Q: What surface of the FAD assembly factor SdhE, from Gammaproteobacteria, does this antibody Fv cover?

The target sequence is: MDSIKRARLGWRCRRGMRELDVLLMRYMDRDYERADAAEQAAFETLLDFQDPEILDLLTGRLTAQDVRLQDVVERLLSND

The starting design is: VH: EVQLVESGGGLVQPGGSLRLSCAASGFTISDSSIHWVRQAPGKGLEWVAAIRPGVTLKYYADSVKGRFTISADTSKNTAYLQMNSLRAEDTAVYYCSRSNRYSPFDVWGQGTLVTVSS VL: DIQMTQSPSSLSASVGDRVTITCRASQDIYDRLAWYQQKPGKAPKLLIYSATSLQSGVPSRFSGSRSGTDFTLTISSLQPEDFATYYCQQALSFPFTFGQGTKVEIK

Structure prediction before any mutation:
Amino acid sequence: MDSIKRARLGWRCRRGMRELDVLLMRYMDRDYERADAAEQAAFETLLDFQDPEILDLLTGRLTAQDVRLQDVVERLLSND
Amino acid sequence: EVQLVESGGGLVQPGGSLRLSCAASGFTISDSSIHWVRQAPGKGLEWVAAIRPGVTLKYYADSVKGRFTISADTSKNTAYLQMNSLRAEDTAVYYCSRSNRYSPFDVWGQGTLVTVSS
Amino acid sequence: DIQMTQSPSSLSASVGDRVTITCRASQDIYDRLAWYQQKPGKAPKLLIYSATSLQSGVPSRFSGSRSGTDFTLTISSLQPEDFATYYCQQALSFPFTFGQGTKVEIK
Repeated sequence: MDSIKRARLGWRCRRGMRELDVLLMRYMDRDYERADAAEQAAFETLLDFQDPEILDLLTGRLTAQDVRLQDVVERLLSND
Repeated sequence: EVQLVESGGGLVQPGGSLRLSCAASGFTISDSSIHWVRQAPGKGLEWVAAIRPGVTLKYYADSVKGRFTISADTSKNTAYLQMNSLRAEDTAVYYCSRSNRYSPFDVWGQGTLVTVSS
Repeated sequence: DIQMTQSPSSLSASVGDRVTITCRASQDIYDRLAWYQQKPGKAPKLLIYSATSLQSGVPSRFSGSRSGTDFTLTISSLQPEDFATYYCQQALSFPFTFGQGTKVEIK
């Protein structure tokens, strides 16, 4: 992965909320490069969301209709 | 230049319907979220509804759930608020606004007045 | 819902005065706080986002600060164009909620 793209994505993961930052950065470290292009695009789309949108998805108050976005959410919540 | 322009306000009787439009220029609405915020005469600001058109996520304040529907037509770069079963307490100036992950409501329209009166 | 309690409801000040407006959240909202200025007959204008970040085009006399759930908007030297109503707004969770507003009037 291009080092400029990695740095930009890392910057976009930092939202100033410890619990959310930990989950987003963990996805970058553990999952992003292993994900297919569609899931990678869905994660990048998620990074443009406002925090209440992300929090509603993470708490299950909202389920994404887009399968790839929901896959990202499920990956974010997984501790394995 | 980034702009939002509301239209569709007017005088309507209780129980009536009205559709507001929020036309965007200078950016693509599918890349952001669009919100409606209202202000009753002489009162403060109240958030009403939001849509993220790119993934069709929609949100409503409890005071309008079941009566208002937010939607978007990305080909026209326009968001809409369909208001049904209108009540006197819905009387307000309705603003549309753009929100980004860092700065909620960084762009506002000039508002459109909705008056619900017998 | 997160309640935003803004104080004072109004204040009178002279050009050149230092003005502070406070806003308290009913729960932790981290830095998810915005400040808006609104003049009569106009839409609100964003001044501060993320509690302390100045919006592009906003004069540097405006600043924001945070201490826990207490947030402050400061105008270091009030100008004639700053007489307006100011609102805080939390952006952590839906429904987004605003403070009741602070009207800054000429003394």

A: It covers helices and loops around the target's Phe49, Gln50, Asp51, Pro52 and Glu53, flanked by Arg12, Arg15 and Met17 in one patch and Leu62 and Leu69 in another. Numbering is sequential along each chain. Binder residues are marked heavy or light, and unmarked ones belong to the target. All structures and outcomes here are computed, and none has been measured.

Q: Is binding gained or reduced with heavy Gly54→Leu?

A: Neither; predicted binding is about unchanged. The CDR-H2 glycine has no steady contact, and leucine only grazes Thr45, apparently adding little. The starting design remains the current lead.

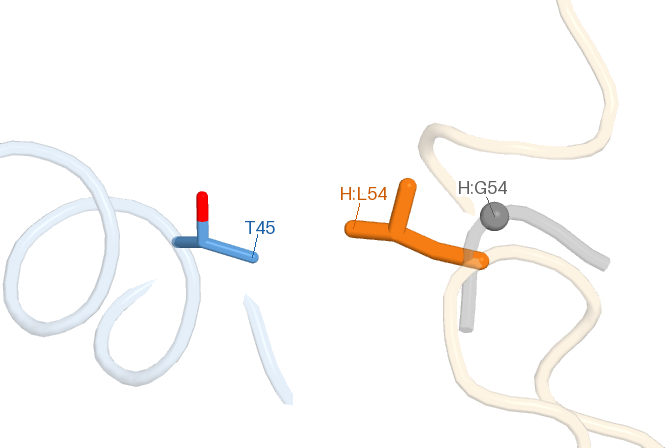
Heavy Gly54→Leu beside Thr45, with the old side chain gray, the new one orange and target residues blue. Each close-up shows one of several predicted models, with close polar atoms joined by dashes; only those that persist from model to model count as bonds in the text.

Q: Does heavy Ser99→Ile tend to improve or spoil binding?

A: It tends to spoil it in the prediction. This CDR-H3 serine hydrogen-bonds to Gln50. Isoleucine is bulkier and lacks the hydroxyl, which may be why no reliable pose emerges. Serine stays.

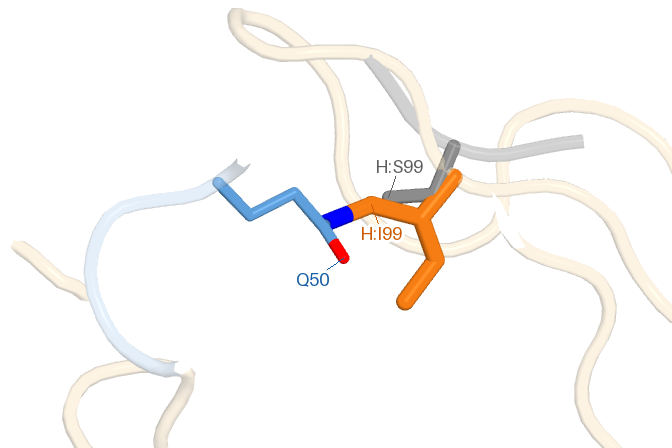
Heavy Ser99→Ile near Gln50.

Q: Would heavy Arg52→Thr make the binder better?

A: Probably not; it is predicted to be far worse. The CDR-H2 arginine lies against Phe49 and Glu53 and forms a salt bridge with the latter. Short, neutral threonine presumably cannot do both jobs, and the model cannot place this variant with confidence.

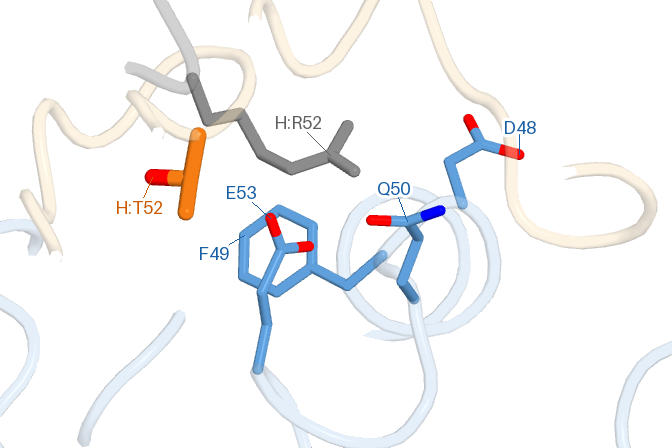
Heavy Arg52→Thr with Asp48, Phe49, Gln50 and Glu53.

Q: Is the binder worse than the current lead after heavy Arg101→Asp?

A: Yes, it is expected to bind worse. This CDR-H3 arginine sits against Arg12 and Arg15, so an acid might seem a better match. But it also hydrogen-bonds to the backbones of Arg12 and Leu47, and its reach and donor groups may outweigh the repulsion. The aspartate variant has no dependable pose and is dropped.

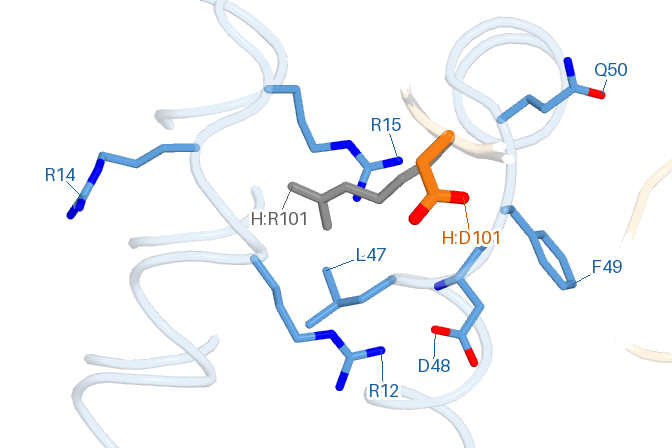
Heavy Arg101→Asp among Arg12, Arg15, Leu47 and their neighbors.

Q: Is binding gained or reduced with heavy Pro104→His?

A: Gained, by a large predicted margin. Proline only brushes Gln50, and histidine has no steady contact, so the effect looks indirect. Heavy Ser103 gains a hydrogen bond to Gln50, heavy Arg101 moves away from Arg12, and heavy Leu57 trades Phe49 for Glu53. Replacing the rigid proline may let CDR-H3 settle differently. This becomes the current lead.

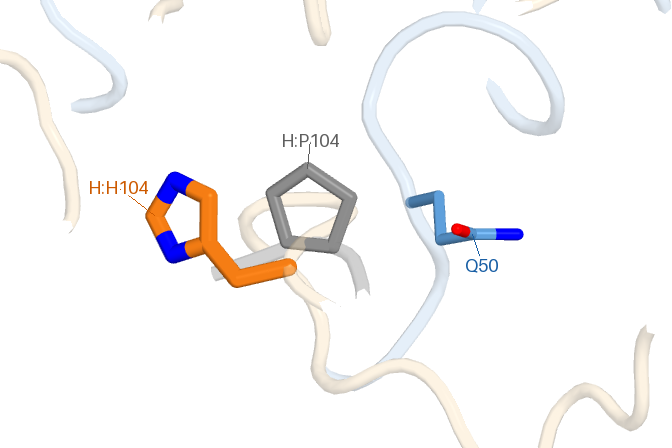
Heavy Pro104→His near Gln50.

Q: Does heavy Ser32→Asn/heavy His104→Pro tend to help or harm binding?

A: The prediction is that it harms it greatly. Neither position has a steady contact before or after. Heavy His35 gains a hydrogen bond to Gln50, but heavy Arg101 again crowds Arg12, and heavy Tyr59 loses its bond to Asp56. The returning proline is a plausible cause, though this trial cannot separate the two mutations. Neither is kept.

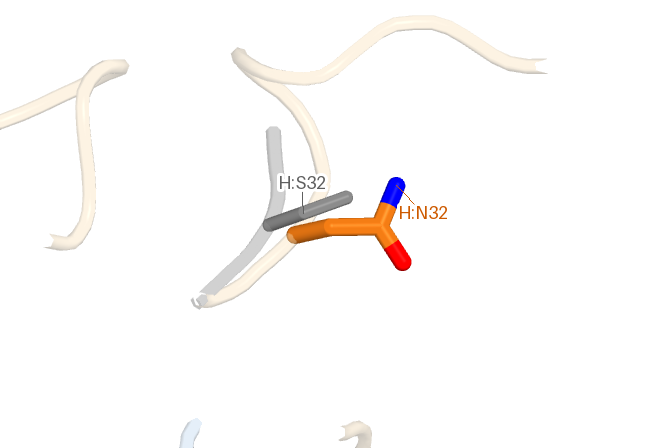
Heavy Ser32→Asn, with no target residue close enough to draw.

Q: Would heavy Ser99→Asp/light Ser93→Asn improve the binder?

A: Probably not; it looks far worse in the model. Heavy Ser99 bonds to Gln50, while light Ser93 in CDR-L3 just skims Pro52. The variant's pose is too uncertain to read new contacts. Together with the isoleucine trial, this hints that heavy position 99 needs a small, neutral hydroxyl, but either mutation could be responsible.

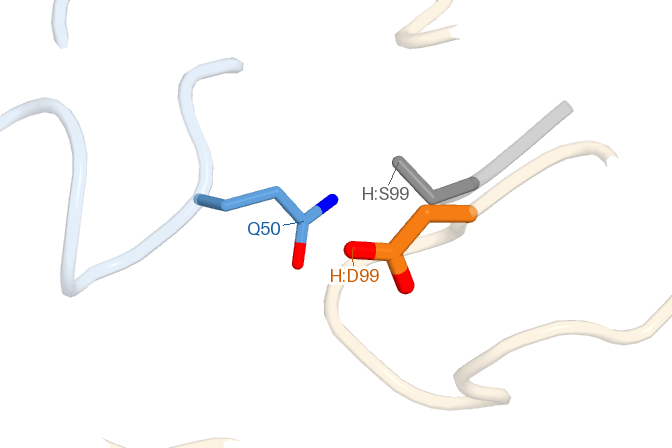
Heavy Ser99→Asp near Gln50.

Q: Does light Arg32→Asn leave a worse binder than the current lead?

A: Yes, predicted binding is worse. The CDR-L1 arginine forms a salt bridge with Asp51 and a hydrogen bond to the Arg15 backbone, linking two stretches of the target. Asparagine, shorter and uncharged, loses both and hardly reaches Asp51. Heavy Arg101 also returns to Arg12. The current lead stands.

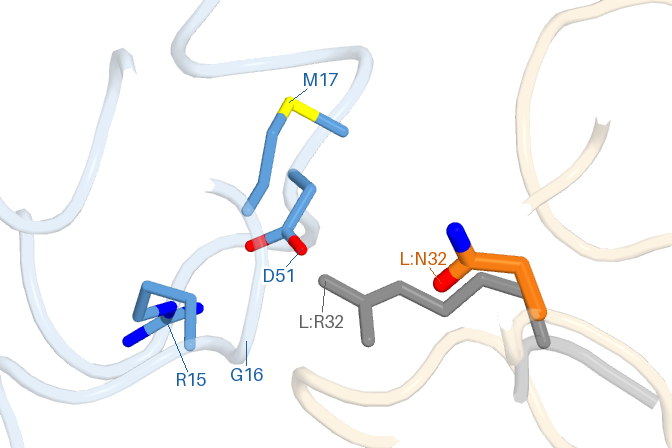
Light Arg32→Asn with Arg15, Gly16, Met17 and Asp51.

Q: Is binding gained or reduced with light Ala91→Val/light Leu92→His?

A: Gained, according to the prediction. In CDR-L3, neither alanine nor valine has a steady contact, and histidine, like leucine, only grazes Met17 and Pro52. Elsewhere, heavy Arg101 packs against Arg12 and bonds to the Leu47 backbone. These contacts do not clearly explain the gain, and neither mutation can be credited alone. Both join the current lead.

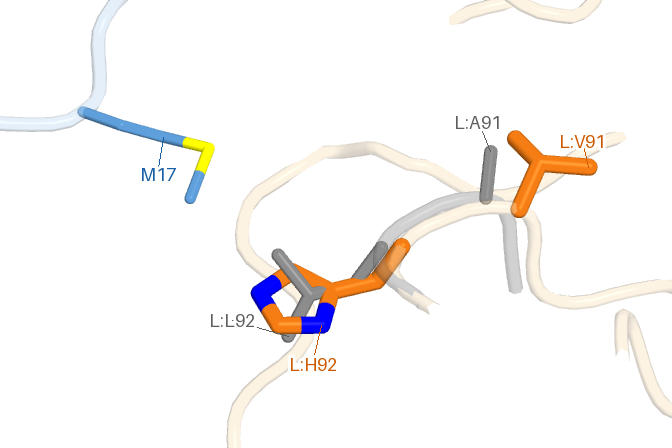
Light Ala91→Val/light Leu92→His near Met17.

Q: Does heavy Tyr59→Lys tend to improve or spoil binding?

A: It tends to improve it in the model. The CDR-H2 tyrosine rests on Glu53, Asp56 and Leu62 and hydrogen-bonds to Asp56. Lysine keeps the Leu62 contact and forms a salt bridge with Asp56, which seems to outweigh the like charge of nearby Arg61. Light Tyr30 also gains contacts with Gly16 and Glu19, and light His92 settles on Met17, while heavy Arg101 lets go of Arg12 and Leu47. Lysine is carried forward.

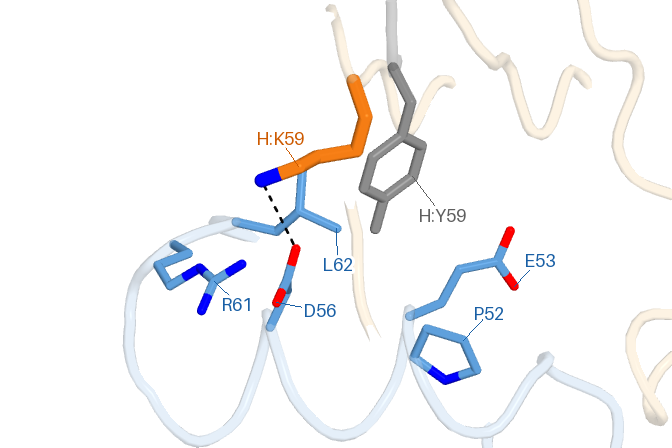
Heavy Tyr59→Lys with Glu53, Asp56, Arg61 and Leu62.

Q: Would heavy Lys59→Tyr/light Arg32→Asn make the binder better?

A: Probably not; the computed result is far worse. Tyrosine keeps a hydrogen bond to Asp56 but gives up the salt bridge. Asparagine loses Asp51 and the Arg15 backbone and only brushes Met17. Each swap is unfavorable in an earlier comparison, so both may contribute. The current lead is unchanged.

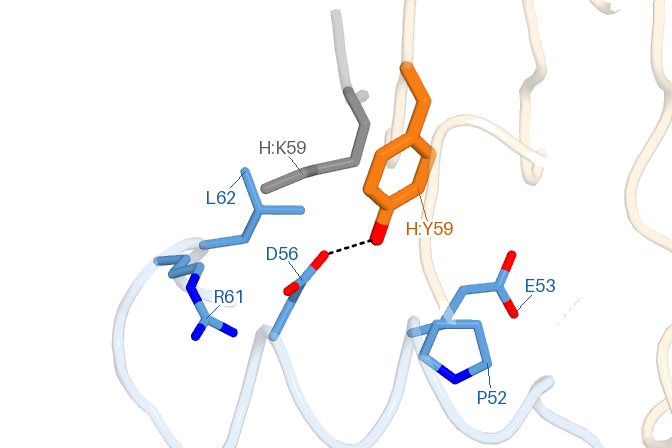
Heavy Lys59→Tyr with Glu53, Asp56, Arg61 and Leu62.

Q: Is the binder worse than the current lead after heavy Leu57→Ala?

A: Yes, it is predicted to bind worse. This CDR-H2 leucine covers the target's Phe49, Leu57 and Leu62, whereas alanine reaches only Leu62. Heavy Val55 and heavy Thr56 pick up contacts around Ala64 and Gln65, but these apparently cannot replace the hydrophobic packing. Leucine stays.

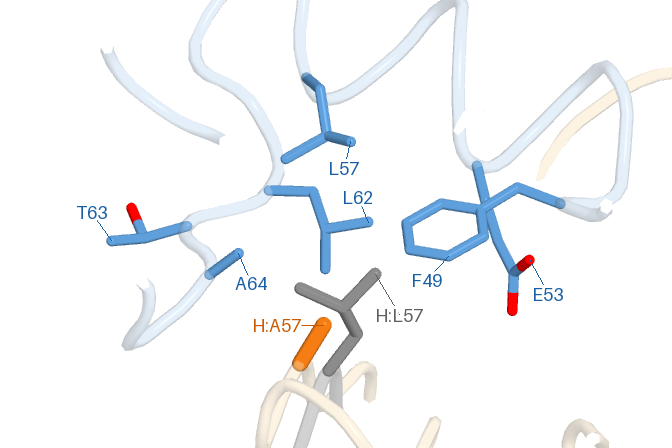
Heavy Leu57→Ala facing the target's Phe49, Leu57 and Leu62.

Q: Is binding gained or reduced with light Arg32→Asn alone, on the current lead?

A: Reduced, and sharply so in the prediction. Here arginine packs against Met17 as well as holding Asp51 and the Arg15 backbone. Asparagine keeps only faint contact with Met17 and Asp51. This mutation thus suffices for a large loss even with heavy Lys59 present.

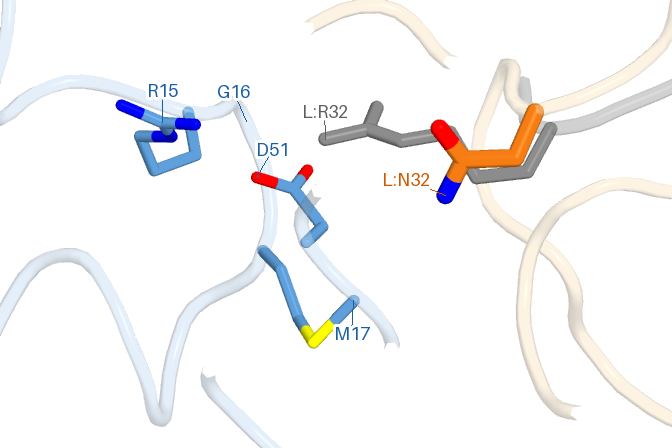
Light Arg32→Asn beside Arg15, Gly16, Met17 and Asp51.

Q: Does heavy Arg52→Asp tend to help or harm binding?

A: It is expected to harm it badly. Arginine covers Phe49 and pairs with Glu53, whereas aspartate would bring a negative charge toward that glutamate. No trustworthy pose results. Since neutral threonine also fares badly, losing arginine's length and charge is probably enough, even without repulsion.

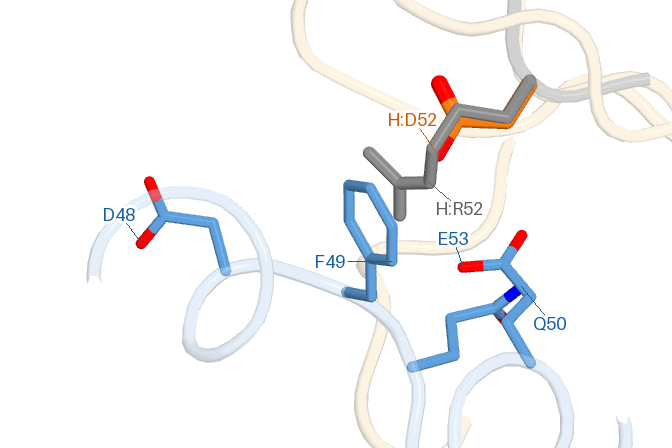
Heavy Arg52→Asp, laid onto the earlier design's pose, with Asp48, Phe49, Gln50 and Glu53.

Q: Would light Phe94→Asn make the binder better?

A: Probably not; modelled binding is far worse. The CDR-L3 ring lies on Pro52 and Glu53. Asparagine instead hydrogen-bonds to Asp56, while Gln50 loses its bond to heavy Ser103 and gains bonds to the CDR-H3 backbone. The new polar contacts seem a poor exchange for aromatic packing, and phenylalanine stays.

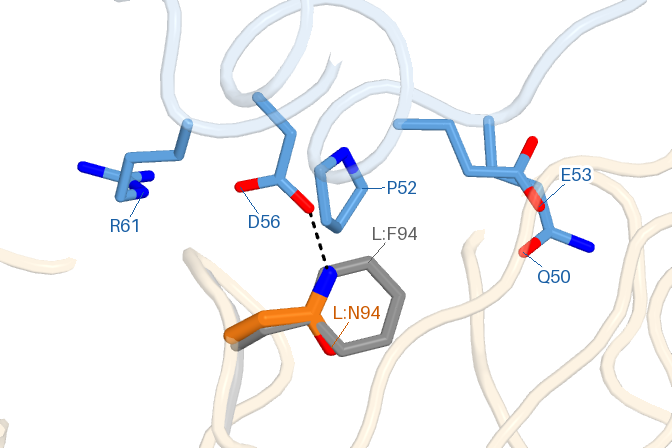
Light Phe94→Asn with Pro52, Glu53, Asp56 and their neighbors.

Q: Which design comes out best overall?

A: The one carrying heavy Tyr59→Lys/heavy Pro104→His/light Ala91→Val/light Leu92→His. It is predicted to bind far better than the start, with a confidently modelled interface.

Its sequence is: VH: EVQLVESGGGLVQPGGSLRLSCAASGFTISDSSIHWVRQAPGKGLEWVAAIRPGVTLKKYADSVKGRFTISADTSKNTAYLQMNSLRAEDTAVYYCSRSNRYSHFDVWGQGTLVTVSS VL: DIQMTQSPSSLSASVGDRVTITCRASQDIYDRLAWYQQKPGKAPKLLIYSATSLQSGVPSRFSGSRSGTDFTLTISSLQPEDFATYYCQQVHSFPFTFGQGTKVEIK

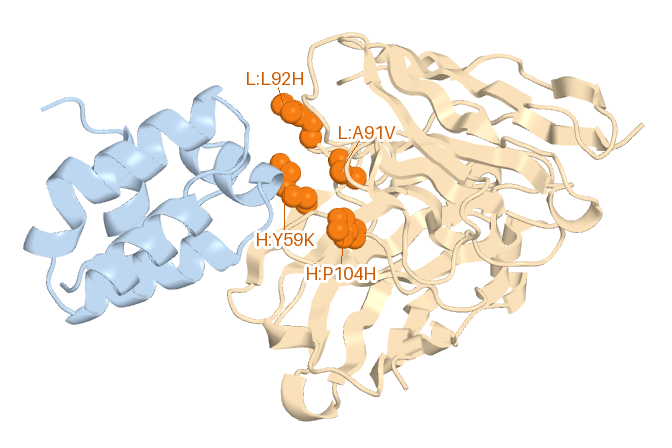
The final complex, with the target pale blue, the binder pale orange and side chains that differ from the start as orange spheres.

Q: What does this target want from a binder?

A: The predictions favor long, positive side chains facing its acids: heavy Arg52 at Glu53, heavy Lys59 at Asp56 and light Arg32 at Asp51. They favor small hydroxyls around Gln50, as at heavy Ser99 and heavy Ser103. Substantial hydrophobic groups suit the rest, with heavy Leu57 over Phe49 and Leu62, and light Phe94 over Pro52. Histidine is preferred to proline at heavy position 104, and light Val91 and light His92 are favored as a pair.

They disfavor shortening the charged anchors, replacing hydrophobic packing with small or polar groups, and putting bulk at heavy position 99. They also disfavor aspartate in place of heavy Arg101, despite the target's arginines nearby.